The target is SufU, a zinc-dependent sulfurtransferase from Bacillus subtilis. Its site is mostly helical and mixes hydrophobic side chains with positively charged ones.

Target sequence: MSFNANLDTLYRQVIMDHYKNPRNKGVLNDSIVVDMNNPTCGDRIRLTMKLDGDIVEDAKFEGEGCSISMASASMMTQAIKGKDIETALSMSKIFSDMMQGKEYDDSIDLGDIEALQGVSKFPARIKCATLSWKALEKGVAKEEGGN

The starting design is a 72-residue minibinder: MSEEEIEETAELLLDLWLIETGAEYDPQKFADATEDDMYRVVAAEIKAMGISPEDAKRIVRRMLEIFRAQLQ

The two are predicted to dock like this:
């Protein structure tokens, strides 16, 4: 049974797929490590990343949280893998604009991340969706500051 | 809140409830869902939206009505 056969049903299916079948779940050894949590609801993520020069060579996550936070981490790691750091950070800015309900640059292919567009309508879930992206930003900042 | 606002908010929060529970994949597993069950999932949103307890009850009741109508 489907509650809606239009595009709204499809976006929920994409979110749930990433929650139940997360991409890049795990921990990388000898990597940049970032732990982030949302103290309001108890969501937590550990992001581990390996960089090759400017390129995000690999990224994995572990954590616990609501379906939106875990799906967002799965989508984020899938999207940034193989991208240069500048592109990954541009995706983070675009996602921030998306969560604020602003127009955002659609020239960069966000892939499955676009399924999260409707989260902007749930004020208490925006931080859930952004947690992994903040971990990315912090991880990049650690590397730059550690040089 | 107007009846139109109640309806729109109920549809919106039912979306969230479906995302969090996965009920679309097995709707009959949730046939016994109560207003309390639905409220627990969306309570943080209701609070964040500044919705009164009276209107919250109207919204959650309408969410459950919409969900149950789809089970038939």
């Amino acid at each position: 049974m489907s509650f809606n056969a239009n595009l709204d049903t499809l976006y929920r299916q994409v979110i749930m797929d990433h929650y139940k079948n997360p991409r890049n779940k795990g921990v990388l050894n000898d990597s940049i490590v970032v732990d982030m949590n949302n103290p309001t609801c108890g969501d937590r993520i550990r992001l581990t990343m390996k960089l090759d020069g400017d390129i995000v060579e690999d990224a994995k996550f572990e954590g616990e949280g609501c379906s939106i936070s875990m799906a967002s981490a799965s989508m984020m790691t899938q999207a940034i893998k193989g991208k240069d750091i500048e592109t990954a950070l541009s995706m983070s800015k675009i996602f921030s604009d998306m969560m604020q309900g602003k127009e955002y640059d659609d020239s960069i292919d966000l892939g499955d991340i676009e399924a999260l567009q409707g989260v902007s309508k749930f004020p208490a879930r925006i931080k859930c969706a952004t947690l992994s992206w903040k971990a990315l930003e912090k991880g990049v900042a650690k590397e730059e500051g550690g040089n | 809140m107007s009846e139109e606002e109640i309806e729109e908010t109920a549809e919106l929060l039912l979306d969230l409830w479906l995302i969090e529970t996965g009920a679309e994949y097995d709707p009959q597993k949730f046939a016994d869902a109560t207003e309390d069950d639905m409220y627990r999932v969306v309570a943080a949103e209701i609070k964040a939206m500044g919705i009164s307890p009276e209107d919250a009850k109207r919204i959650v009741r309408r969410m459950l009505e919409i969900f149950r109508a789809q089970l038939q």

All structures and binding effects here are computed, not measured. Each trial alters the best design so far, called the baseline.

## Trial 1

How do p.Leu16Ser, p.Leu18Asp, p.Pro27Tyr and p.Glu45Trp alter the interaction? It is predicted to be greatly diminished, so the baseline stays.

In the baseline, binder Leu16 packs against target Phe122 and Arg125, while binder Glu45 hydrogen-bonds to the target backbone at Ala124 and Arg125. Serine and tryptophan plausibly forfeit these contacts, but the new pose is too uncertain to tell.

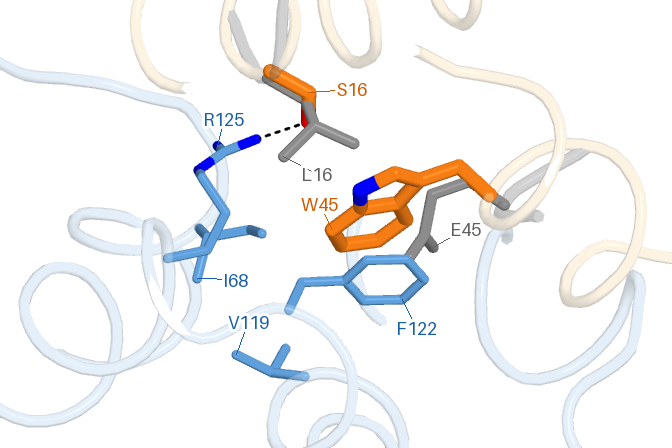
Swaps p.Glu45Trp and p.Leu16Ser with target Phe122 and Arg125, the old binder overlaid on the new pose (old side chains gray, new orange, target blue). These views use one predicted model apiece and draw its polar contacts as dashes; the description keeps to bonds found in a majority of the models.

## Trial 2

Do p.Leu18Trp, p.Tyr25Ile and p.Glu45Trp enhance binding? No, predicted binding falls sharply, and the swaps are dropped.

Binder Leu18 and Tyr25 originally rest on target Phe3 and Met16, respectively. No reliable pose emerges. Losing binder Glu45 is again a suspect, though it never changes alone.

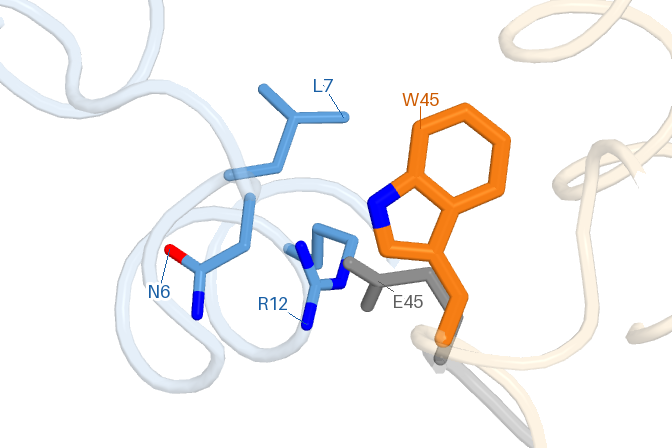
Swap p.Glu45Trp with target Asn6, Leu7 and Arg12, the old binder overlaid on the new pose.

## Trial 3

Do p.Leu18Trp, p.Ile19Phe, p.Glu20Met and p.Gln70His reduce binding? Yes, computed binding declines, and the baseline stands.

Binder Phe19 spreads onto target Leu10, Met16 and Ile68. However, binder Met20 lacks glutamate's hydrogen bond to target Ser67 and salt bridge to Arg125, and the pose shifts. Broader packing apparently cannot repay those losses.

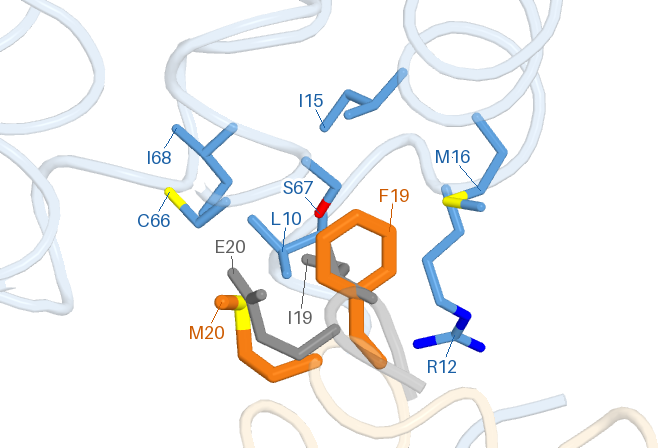
Swaps p.Ile19Phe and p.Glu20Met with target Leu10, Met16, Ser67 and Ile68.

## Trial 4

Would p.Asp15Ser, p.Ile19Leu, p.Glu24Asp and p.Tyr25Glu make binding worse or better? Far better, by prediction, and this becomes the baseline.

Binder Ser15 gives up polar bonds to target Tyr11 and Arg12 and meets Leu7, while binder Leu19 adds target Leu10 and Ile68. In the binder's loop, Asp24 keeps the salt bridge to target Arg12, and Glu25 trades packing on target Met16 for a bridge to Lys20. Both hydrophobic fit and charge pairing may contribute.

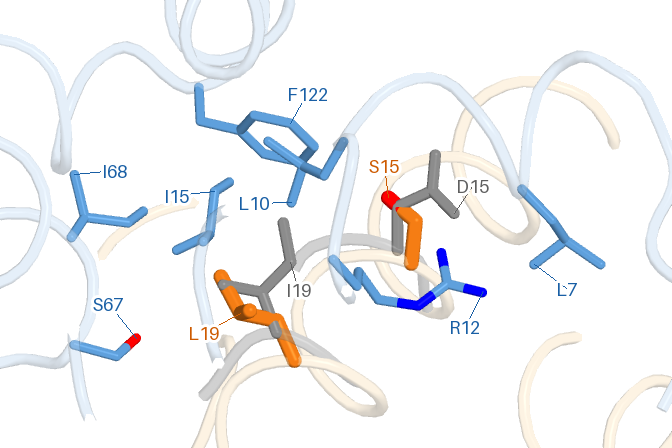
Swaps p.Ile19Leu and p.Asp15Ser with target Leu7, Leu10, Arg12 and Ile68.

## Trial 5

Are p.Leu18Met, p.Asp24Tyr and p.Gln70Leu likely to make the binder stickier? No, it is expected to be far less sticky, so nothing carries forward.

Binder Tyr24 still lies against target Arg12 but has no charge to pair with it. Binder Met18 only grazes target Phe3, where leucine packed, and binder Leu19 loses target Leu10.

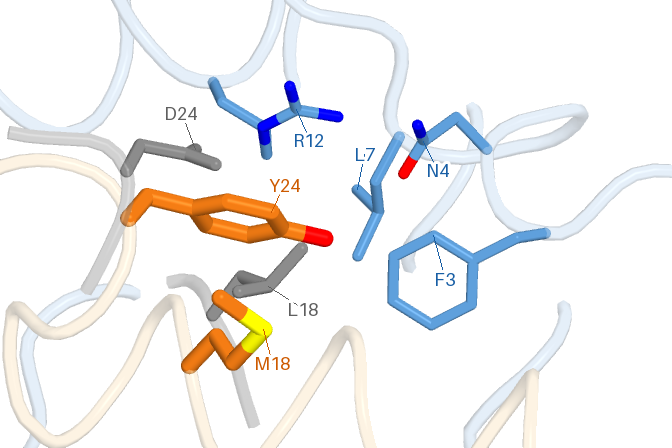
Swaps p.Asp24Tyr and p.Leu18Met with target Phe3, Leu7 and Arg12.

## Trial 6

What do p.Glu45Gln, p.Met49Trp and p.Ile66Arg do to the interaction? The modelled interaction is much weaker, and the baseline remains.

Binder Glu45 and Met49 normally sit along the target's Phe122 to Arg125 stretch. Removing a negative charge or adding bulk there could disturb the fit, but there is no dependable pose to check.

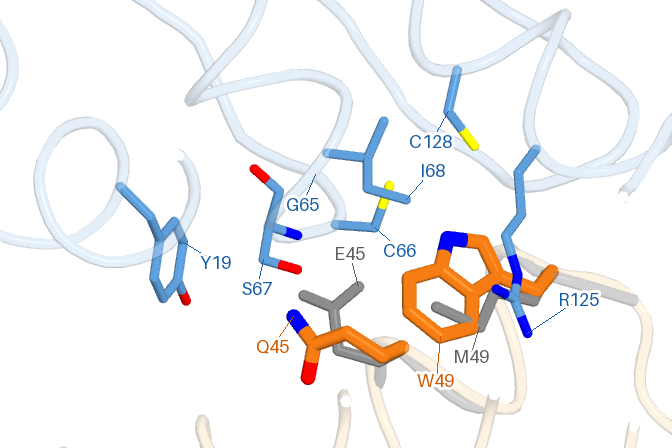
Swaps p.Glu45Gln and p.Met49Trp with target Cys66 and Arg125, the old binder overlaid on the new pose.

## Trial 7

Do p.Leu18Met, p.Met38Leu, p.Met49Lys and p.Gln70Leu enhance binding? Yes, predicted binding improves, and all four join the baseline.

Binder Lys49 replaces methionine's packing against target Pro123 with a hydrogen bond to the backbone of Lys121, a possible source of the gain. Binder Met18 makes only glancing contact, and Leu38 and Leu70 make none that lasts. The swaps at 18 and 70 also appear in trial 5, which points suspicion there toward p.Asp24Tyr.

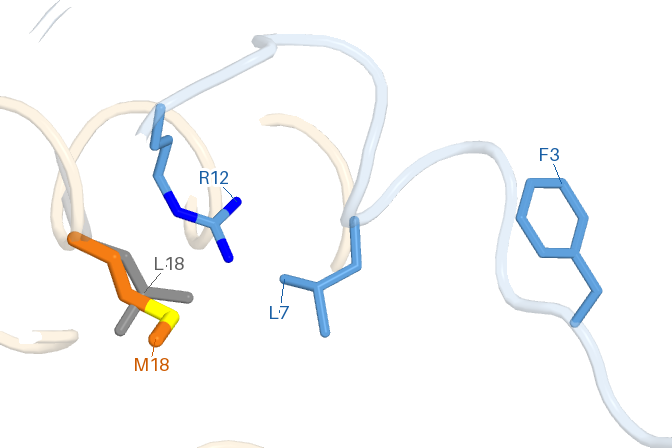
Swap p.Leu18Met with target Phe3, Leu7 and Arg12.

## Trial 8

Do p.Glu11Asn, p.Ser15Lys, p.Glu20Thr and p.Asp24Tyr reduce binding? Yes, the computed drop is large, and they are discarded.

Binder Lys15 gains a salt bridge to target Asp8, but binder positions 20 and 24 lose theirs to target Arg125 and Arg12. Binder Asn11 also lets go of target Asn4 and Asn6. The new pairing seems too little compensation.

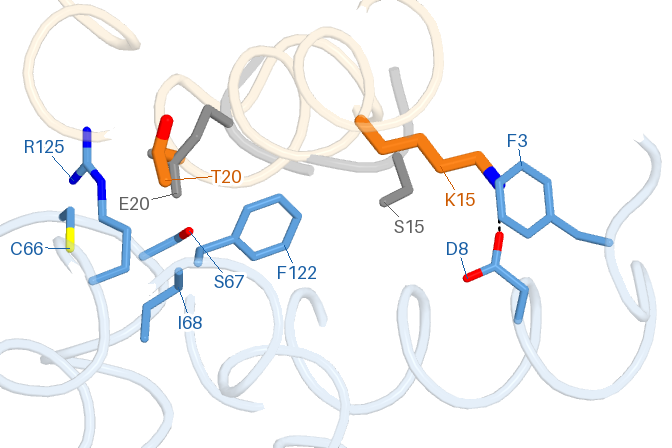
Swaps p.Glu20Thr and p.Ser15Lys with target Phe3, Asp8, Ile68 and Arg125.

## Trial 9

Would p.Glu11Tyr, p.Leu12His, p.Glu20Trp and p.Ala44Leu leave binding worse or better? Much worse, by prediction, so the baseline holds.

Aromatic rings replace the binder glutamates that engage target Asn6 and Arg125, and polar histidine replaces the leucine against target Phe122. Any of these could matter, since the variant cannot be placed reliably.

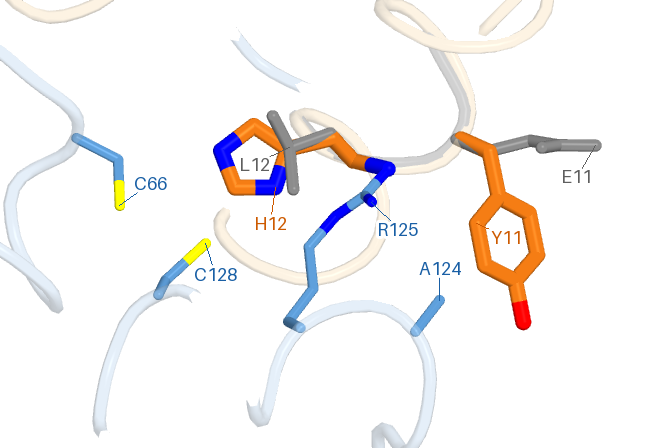
Swaps p.Leu12His and p.Glu11Tyr with target Ala124 and Arg125, the old binder overlaid on the new pose.

## Trial 10

Is the binder likely to be stickier with p.Glu11Ser, p.Ser15Gln, p.Leu16Val and p.Met18Trp? No, it is modelled as far less sticky, and none is kept.

Binder Leu16 spans target Leu10, Phe122 and Arg125. Valine is shorter and less suited to a helix, so it may fill that space poorly, though the new contacts remain uncertain.

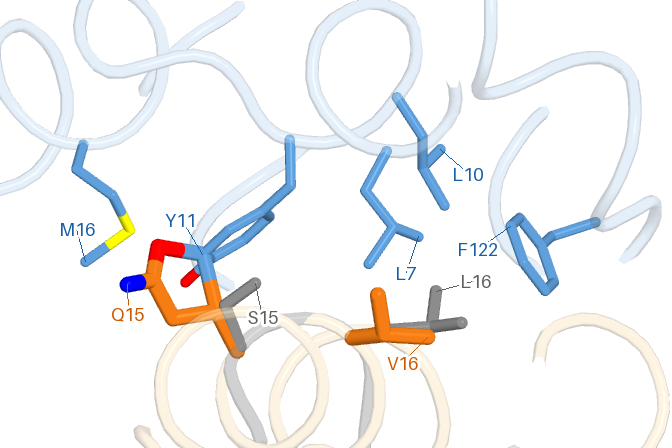
Swaps p.Ser15Gln and p.Leu16Val with target Leu7, Leu10 and Phe122, the old binder overlaid on the new pose.

## Trial 11

How do p.Glu3Arg, p.Leu13Tyr, p.Leu19Ile and p.Asp24Glu change the interaction? It is predicted to weaken, leaving the baseline in place.

Binder Ile19 and Glu24 both add contact with target Met16, and the bridge to target Arg12 survives. Yet binder Glu25 loses its bridge to target Lys20, and binder Glu11 its hydrogen bond to target Asn4. Even conservative swaps may unsettle other residues.

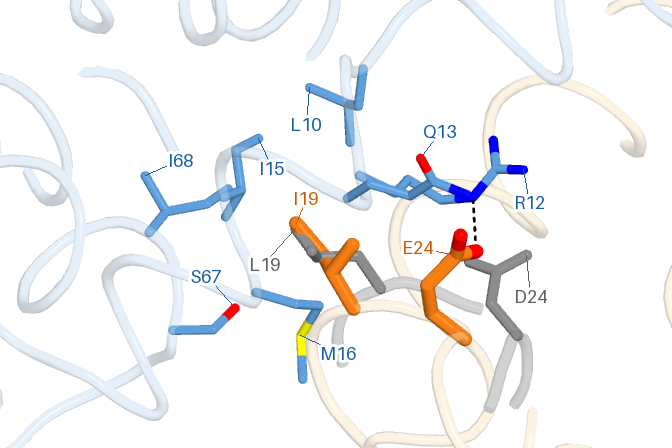
Swaps p.Leu19Ile and p.Asp24Glu with target Arg12, Met16 and Ser67.

## Trial 12

Do p.Leu19Ile, p.Asp24Glu, p.Glu25Leu and p.Glu45Asp enhance binding? No, computed binding falls steeply, and the baseline is unchanged.

Binder Leu25 cannot pair with the charge of target Lys20, and binder Ile19 misses target Leu10. Binder Asp45 forms a salt bridge to target Arg125 but loses glutamate's backbone hydrogen bonds, suggesting that reach matters as well as charge.

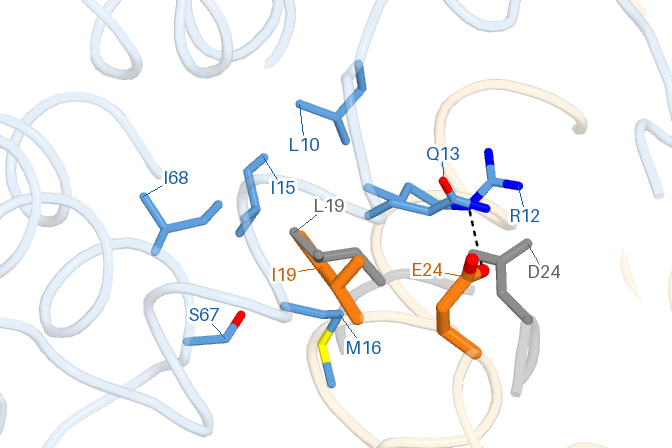
Swaps p.Leu19Ile and p.Asp24Glu with target Leu10, Arg12, Met16 and Ile68.

## Trial 13

Do p.Ser2Thr, p.Leu13Phe and p.Ile66Leu reduce binding? No, predicted binding rises slightly, making this the baseline.

Binder Phe13 only brushes target Phe122, where leucine packed, and binder Thr2 and Leu66 have no lasting contact. Binder Lys49 gains packing against target Pro123, but the contacts do not clearly explain the small gain.

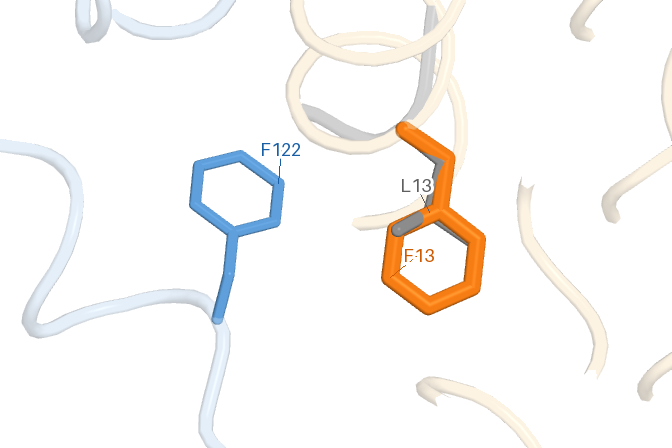
Swap p.Leu13Phe with target Phe122.

## Trial 14

Would p.Glu11Asp, p.Ser15Asp, p.Leu19Ile and p.Glu20Phe make binding worse or better? It is expected to be far worse, so they are set aside.

Binder Glu20 hydrogen-bonds to target Ser67 and pairs with Arg125, and phenylalanine can do neither. The shorter binder Asp11 might also miss target Asn6. Without a trustworthy pose, both explanations are tentative.

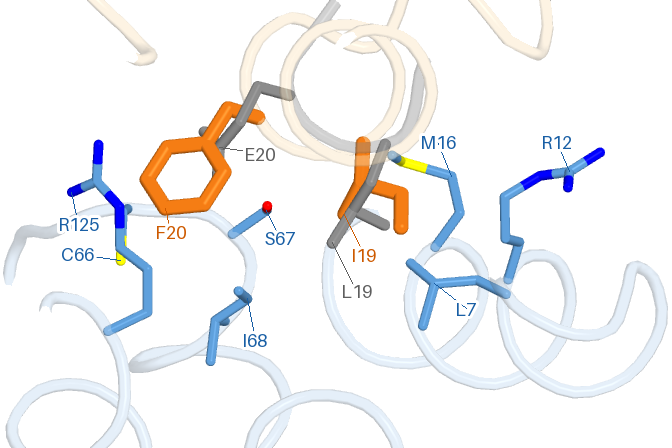
Swaps p.Leu19Ile and p.Glu20Phe with target Ser67, Ile68 and Arg125, the old binder overlaid on the new pose.

## What SufU wants from a binder

The best design combines the swaps of trials 4, 7 and 13. It is predicted to bind far better than the start, with a confidently modelled interface.

Final sequence: MTEEEIEETAELFLSLWMLETGADEDPQKFADATEDDLYRVVAAEIKAKGISPEDAKRIVRRMLELFRALLQ

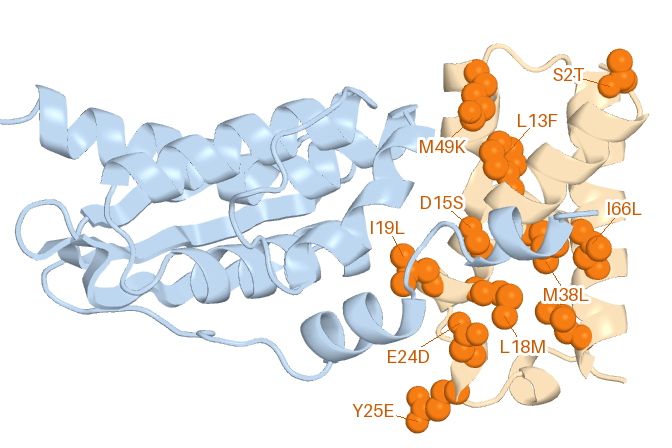
The final complex, with the target pale blue, the binder pale orange and side chains that differ from the start as orange spheres.

The predictions favor an aliphatic face on the binder's first helix: Leu12 and Leu16 against target Phe122, and Leu19 against target Ile15 and Ile68. Nearby, binder Leu14 and the small Ser15 meet target Leu7.

Around that face they favor acids. Binder Glu20, Asp24 and Glu25 pair with target Arg125, Arg12 and Lys20, respectively, and binder Glu11 hydrogen-bonds to target Asn6. On the binder's second helix, the long polar Glu45 and Lys49 reach the target backbone.

The predictions disfavor designs with uncharged residues at binder positions 20 or 24, a shorter side chain at 16, or a replacement for Glu45, even when new contacts appear. Because every trial changes several residues, these preferences are inferences from combinations.